# Fitting a minibinder to the loops of a transpeptidase

The surface we are looking at is made mostly of loops, with exposed aromatic rings lying among charged side chains. It belongs to a murein L,D-transpeptidase from Devosia, and a helical minibinder of 65 residues covers it. All the structures and binding effects that follow come from computation, and none has been measured.

The target sequence, possibly one domain of the enzyme: MAAMGSSPTEPMVIRVYKQSSELEVWKRTNTGDYALFKTYEICNWSGELGPKFREGDYQSPEGFYDVTPGLMNPKSSYWLSFNVGFPNKFDRAWGRTGTNLMIHGDCKSVGCYAVTDDQIKEIYALARESFTGGNRSFQVQLLPFRMTDANMAANASSPHAAFWANLKEGTDLFDRNRKPPDWDVCEKRYVFNRNDPRTNPLDPLGACPAASDDRV

The starting binder: MSNLSLEEQLKKLLDDIPKEKTKKEFEKWRYMVYVVLDANDASPEKWDEIDKIADKIMEESFKEQ

In silico complex, binder last:
Amino acid sequence: MAAMGSSPTEPMVIRVYKQSSELEVWKRTNTGDYALFKTYEICNWSGELGPKFREGDYQSPEGFYDVTPGLMNPKSSYWLSFNVGFPNKFDRAWGRTGTNLMIHGDCKSVGCYAVTDDQIKEIYALARESFTGGNRSFQVQLLPFRMTDANMAANASSPHAAFWANLKEGTDLFDRNRKPPDWDVCEKRYVFNRNDPRTNPLDPLGACPAASDDRV
Amino acid sequence: MSNLSLEEQLKKLLDDIPKEKTKKEFEKWRYMVYVVLDANDASPEKWDEIDKIADKIMEESFKEQ
């Protein structure tokens, strides 16, 4: 941690890629840029590339989520876990349903996103330490694959292509700026760095504000 | 895109439910049905109808697995 110019109490981001079964933890450094701390292997996730639609569809969700302290579960039957917060504002705008969508230990479980017991201990500790630094939440990006132009082109015929293009708007901002974008929902789509979602939340069904050139 | 109506698309998918498919193959089939419902902006009542069908098949075919 110190070698990358960060500390346990700095804010973090989790990035998940279904296709490669990877979970990345990113940490804010002393320059203000986030840097990759560690990559973990996901031993199990459910369903297909694509969003979760419905309770019982055995589908791991995709989207942008904020995990707060209240979503942490130290007494899970999967050893340790945290809920990702499905359904979020986007999921609810589309009428999607589901409960207990978690990142958890015990690779034997069929669930949301499973890692080993040793891995979840480390991830859970990183999350708790970030909260002790005064951070209200950490962002989790649940993605079908690395959102490269090549992967978008390879999947252009998917019924999910428009949804993935919308997710790519946010992942491109993270990749370019090395800072997680703020996200909100209007016109039933994600918008990034358009508002402060805590103080000036958007109507998820309403018109989106005009784009700003100050996005970096 | 198919020119078939929602009801015609659902009939094709429901007629193609394999009797001997694995649980994973059935879950994939279920997800494909949901993709069709979503693309056609299906009513909440249609979603509930499909859920009941899929839940019953899952319970009867894979309960002990």

The binder's second helix supplies Tyr31, Tyr34, Val35 and Asp38, which surround the target's Phe53. Its third helix brings Trp47, Asp48 and Asp51 to the target's Arg54. Each mutant is compared with its parent, the best design so far, and mutations always refer to the binder.

## 1. K28R, D38N, W47L

With K28R, D38N and W47L, predicted affinity is far lower, and the mutant cannot be placed reliably on the target. In the parent, Lys28 touches the target's Glu48, Asp38 forms a salt bridge with its Arg96, and Trp47 rests against its Phe53 and Arg54. Asparagine removes a charge and leucine a broad ring, but we cannot separate their effects.

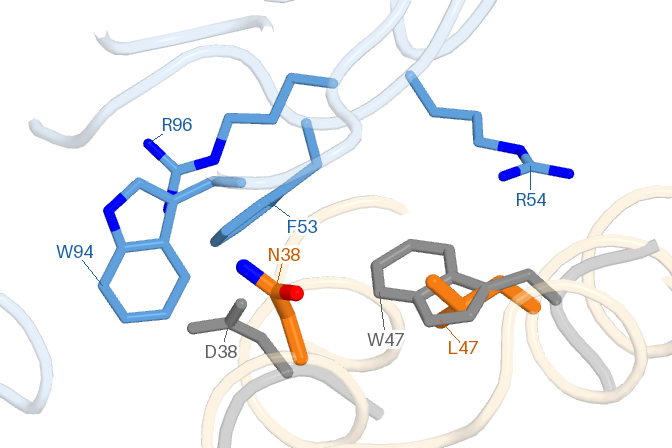
D38N and W47L, overlaid on the parent's pose near Phe53, Arg54 and Arg96, with old side chains gray, new ones orange and target residues blue. Dashes in these pictures mark polar contacts in a single prediction; only those that persist from model to model count as bonds in the text.

## 2. Y31T, D38F, D48R

The combination Y31T, D38F and D48R is expected to reduce affinity sharply, and no dependable pose emerges. The parent's Tyr31 lies against the target's Glu48, Gly50, Phe53, Gln59 and His160, hydrogen bonding to His160 and the backbone of Pro51. Threonine is probably too short for that job. Meanwhile, Phe38 cannot form a salt bridge, and Arg48 would bring a positive charge toward the target's Arg54.

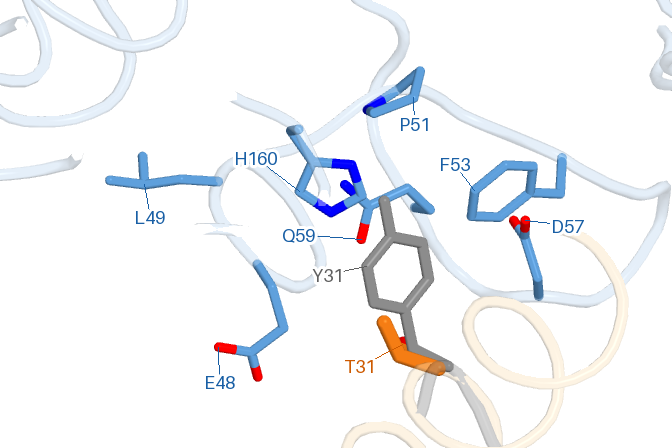
Y31T, superimposed on the parent's pose beside the target's Pro51, Phe53, Gln59 and His160.

## 3. R30Q, D51W, M58I

For R30Q, D51W and M58I, the predicted effect is strongly negative, with the binding position uncertain. Arg30 and Met58 only graze the target, at Gly56 and Tyr58 respectively. Asp51, however, forms a salt bridge with the target's Arg54, so replacing it with a bulky, neutral ring is the likeliest cause.

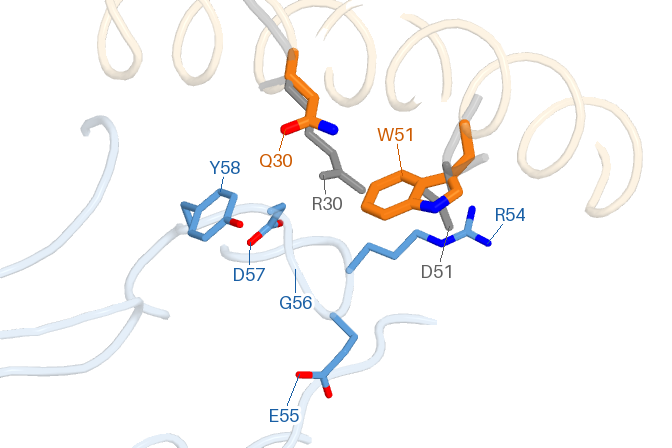
D51W and R30Q, with the target's Arg54, Gly56 and Tyr58.

## 4. R30Y, Y31K, D38L

Predicted affinity decreases steeply with R30Y, Y31K and D38L, and no trustworthy complex results. Position 30 is peripheral, but Lys31 exchanges a well-surrounded ring for a flexible, charged chain, and Leu38 gives up the charge facing the target's Arg96. Either might be enough.

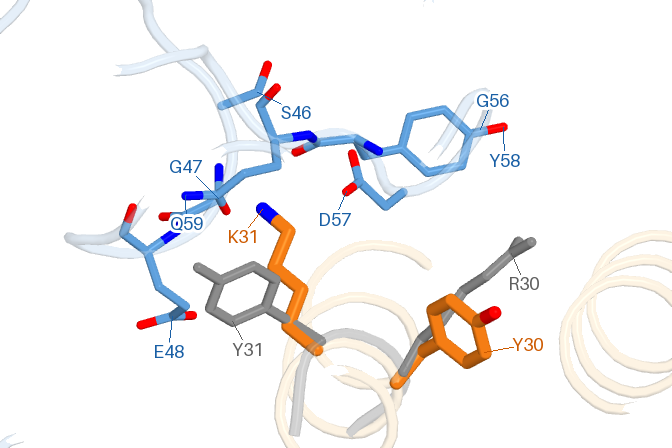
Y31K and R30Y, set on the parent's pose near the target's Glu48, Gly56 and Gln59.

## 5. D38L

On its own, D38L is predicted to be very harmful, leaving the pose unresolved. Here we can blame one mutation. Leucine might seem a good neighbour for the target's Phe53, but it offers Arg96 neither charge nor hydrogen bonds, which suggests that this position needs a polar partner for the arginine.

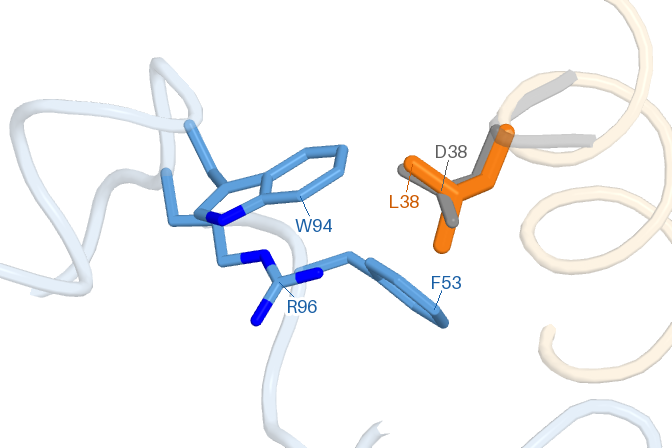
D38L, overlaid on the parent's pose by the target's Phe53, Trp94 and Arg96.

## 6. E27R

With E27R, predicted affinity increases, and this mutant becomes the parent. Both glutamate and arginine lean against the target's Tyr58, so the contacts do not explain the gain. Arginine can interact favorably with an aromatic face, though that is only a possibility here.

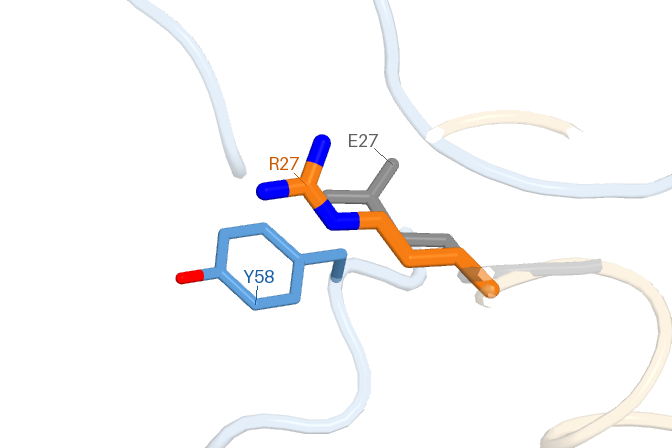
E27R beside the target's Tyr58.

## 7. K28N, Y31M, D48Y

Together, K28N, Y31M and D48Y give much lower predicted affinity and no credible placement. Asparagine shortens the side chain touching the target's Glu48, and Tyr48 cannot keep the salt bridge to its Arg54. Methionine is hydrophobic, but lacks the ring and hydroxyl of Tyr31. Any of these could contribute.

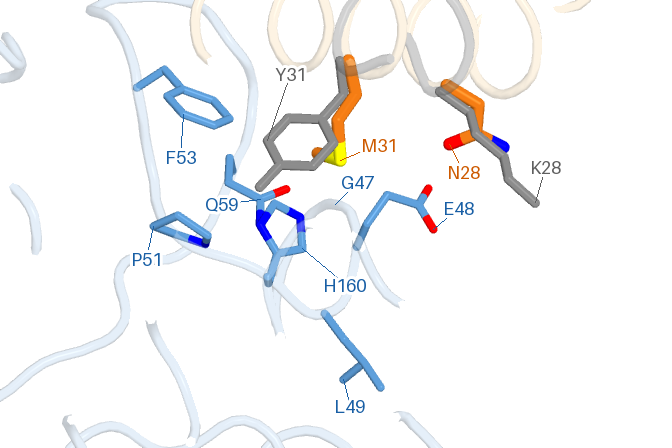
Y31M and K28N, superimposed on the parent's pose near the target's Glu48, Phe53 and His160.

## 8. R27K, Y31L, D38N

The predicted effect of R27K, Y31L and D38N is heavily negative, and the pose is again unreliable. Lysine preserves the charge beside the target's Tyr58. The likelier costs are the loss of Tyr31's ring and hydrogen bonding, and of Asp38's salt bridge to the target's Arg96.

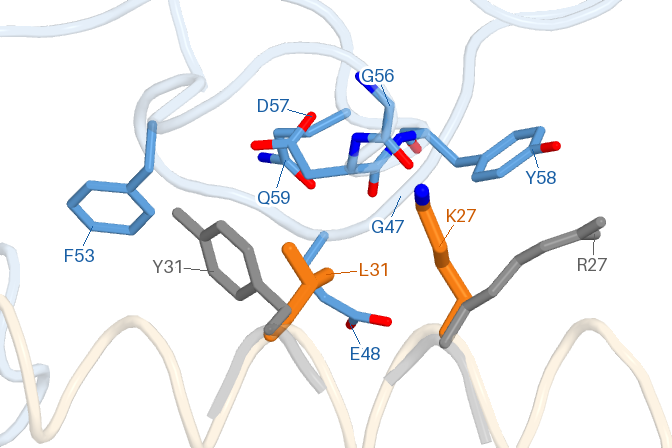
Y31L and R27K, set on the parent's pose by the target's Phe53, Tyr58 and Gln59.

## 9. Y34F, D41E, D55K

The set Y34F, D41E and D55K is expected to enhance affinity, and all three carry forward. Phe34 keeps tyrosine's contacts with the target's Phe53, Arg54 and Asp57. In the loop between the binder's helices, Asp41 had no lasting contact, whereas the longer Glu41 reaches the target's Lys188 in a salt bridge. Position 55 stays off the interface. The new bridge is a plausible explanation, although it is not tested alone.

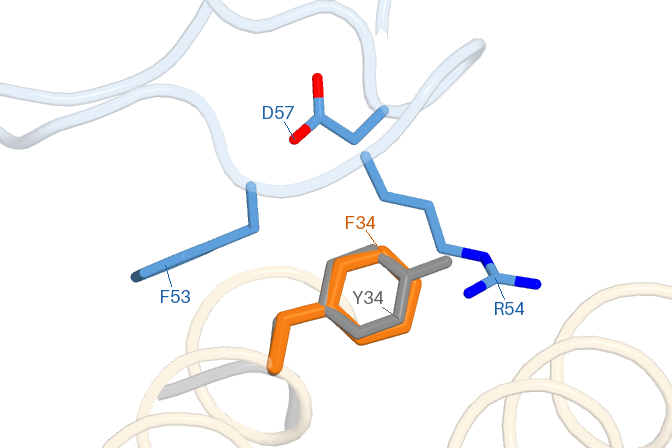
Y34F against the target's Phe53, Arg54 and Asp57.

## 10. Y31F, E41K, D48N

With Y31F, E41K and D48N, predicted affinity decreases greatly. Phe31 keeps most of tyrosine's neighbours, but loses the target's Gly50 and, having no hydroxyl, the hydrogen bonding. Lys41 loses the bridge to the target's Lys188, and Asn48 meets its Arg54 with a hydrogen bond in place of a salt bridge. These polar losses may well add up.

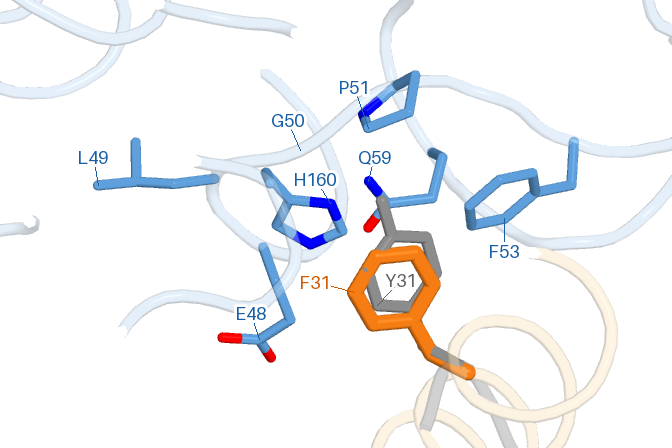
Y31F among the target's Gly50, Pro51, Phe53 and His160.

## 11. R27E, D38Q, A39Q

As a group, R27E, D38Q and A39Q are predicted to be harmless, with no clear gain, so the parent stays. Glu27 still touches the target's Tyr58, and Gln39 brushes its Pro159, where alanine made no stable contact. Like the aspartate it replaces, Gln38 lies against the target's Phe53 and Trp94, but it holds Arg96 by a hydrogen bond. A neutral polar group can apparently serve here, though gains and losses may be cancelling.

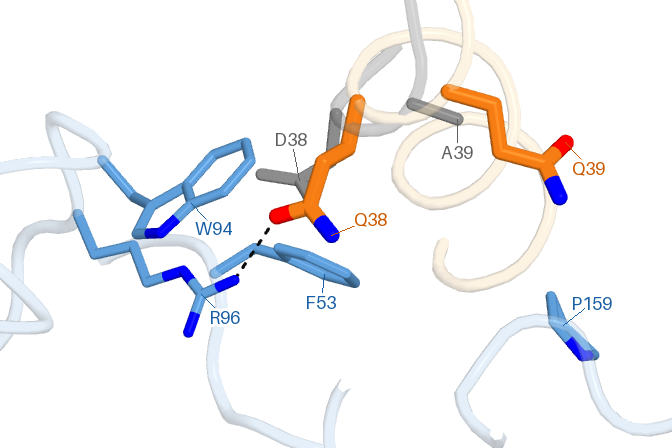
D38Q and A39Q, with the target's Phe53, Trp94, Arg96 and Pro159.

## 12. F34Y, V35F, W47I

Predicted affinity is far lower for F34Y, V35F and W47I. Tyr34 keeps the same neighbours, Phe35 adds the target's His160 to valine's contacts, and Tyr31 now touches its Pro51. But Ile47 no longer reaches the target's Phe53, and Asp51 loses Arg54 entirely. Perhaps tryptophan supports that arrangement, or the larger Phe35 displaces it.

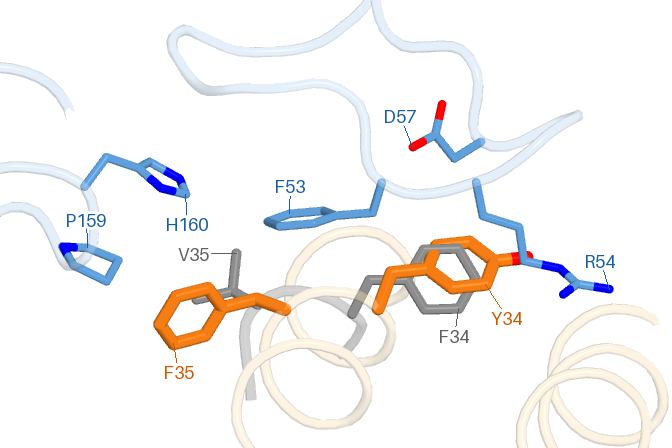
F34Y and V35F near the target's Phe53, Arg54, Pro159 and His160.

## 13. E25A, V35T, A39Q

The trio E25A, V35T and A39Q is predicted to be helpful, giving a new parent. Position 25 has no persistent target contact. Thr35 retains the target's Phe53 and Pro159 and adds His160, while Gln39 rests on Pro159 and hydrogen bonds to its backbone. Tyr31 also settles against the target's Pro51. Since mutant 12 gained similar His160 and Pro51 contacts, the backbone hydrogen bond is the more distinctive feature, though the credit remains shared.

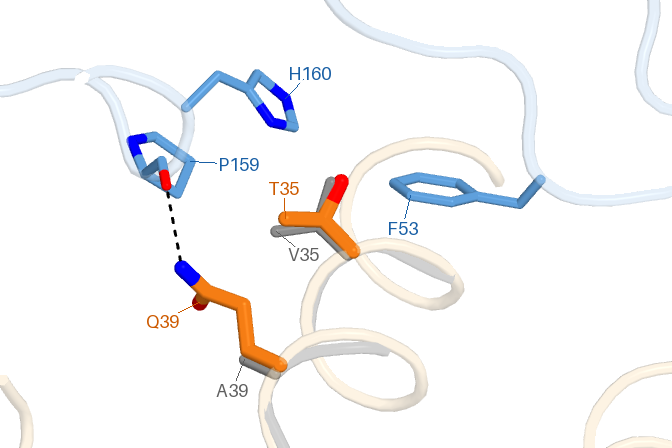
V35T and A39Q beside the target's Phe53, Pro159 and His160.

## 14. R27E, D38M, Q39P

Combining R27E, D38M and Q39P is expected to reduce affinity severely, and no convincing pose remains. Glu27 undoes an earlier gain beside the target's Tyr58, and methionine is a poor partner for its Arg96. Proline removes the side chain bonded to the target's Pro159 and may also distort the binder's helix.

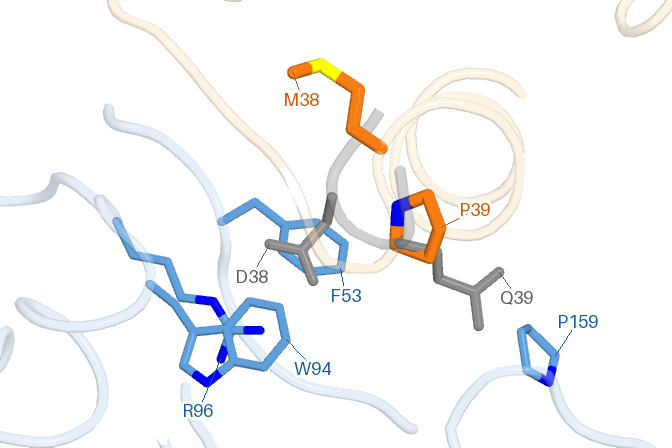
D38M and Q39P, overlaid on the parent's pose near the target's Phe53, Arg96 and Pro159.

## 15. R27F, F34Y, F62L

With R27F, F34Y and F62L, predicted affinity is essentially unchanged, and the parent is kept. Phe27 takes over the contact with the target's Tyr58, Tyr34 keeps phenylalanine's neighbours, and position 62 stays clear of the target. Both contact positions seem to allow some choice.

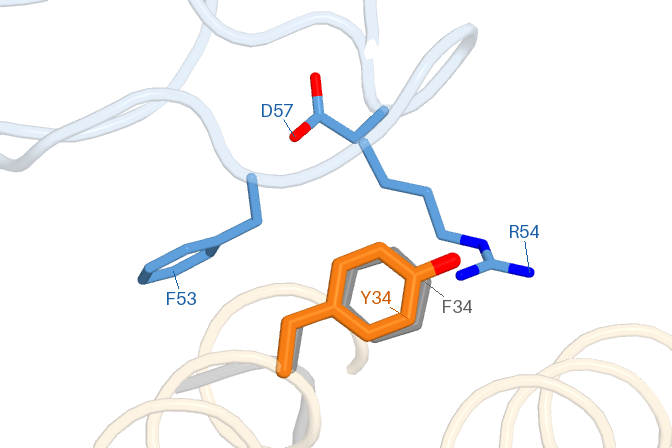
F34Y with the target's Phe53, Arg54 and Asp57.

## What the target wants

The best design is mutant 13, which carries E25A, E27R, Y34F, V35T, A39Q, D41E and D55K. Its interface is modelled with confidence, and its predicted affinity is far higher than at the start.

The final binder: MSNLSLEEQLKKLLDDIPKEKTKKAFRKWRYMVFTVLDQNEASPEKWDEIDKIAKKIMEESFKEQ

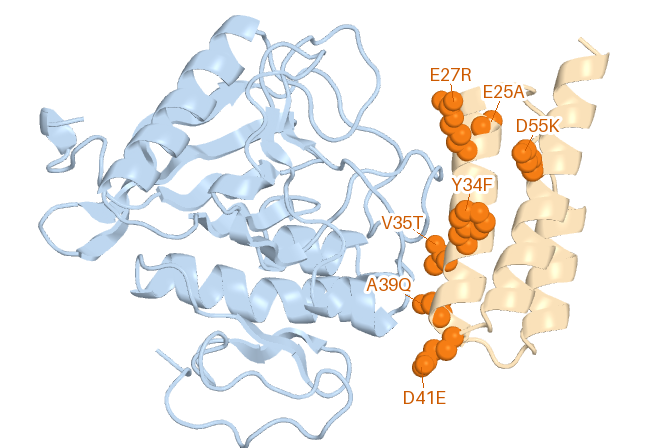
The final complex, with the target pale blue, the binder pale orange and side chains that differ from the start as orange spheres.

The predictions favor a cluster of binder rings around the target's Phe53: tyrosine at 31, where it also hydrogen bonds to the target's Pro51 backbone, phenylalanine or tyrosine at 34, and tryptophan at 47. Every mutant replacing Tyr31 or Trp47 has much lower predicted affinity, although each carries other mutations too.

Around those rings, the predictions favor acids facing the target's positive charges: Asp48 and Asp51 for Arg54, Glu41 for Lys188, and Asp38 for Arg96, with glutamine a possible substitute at 38. The binder's Thr35 and Gln39 suit the patch at the target's Pro159. Arginine at 27 is preferred over glutamate beside the target's Tyr58, and phenylalanine appears tolerated.

The clearest thing to avoid is a hydrophobic side chain at 38. With less certainty, the predictions also argue against removing or reversing the other acidic charges, a bulky ring at 35, and proline at 39.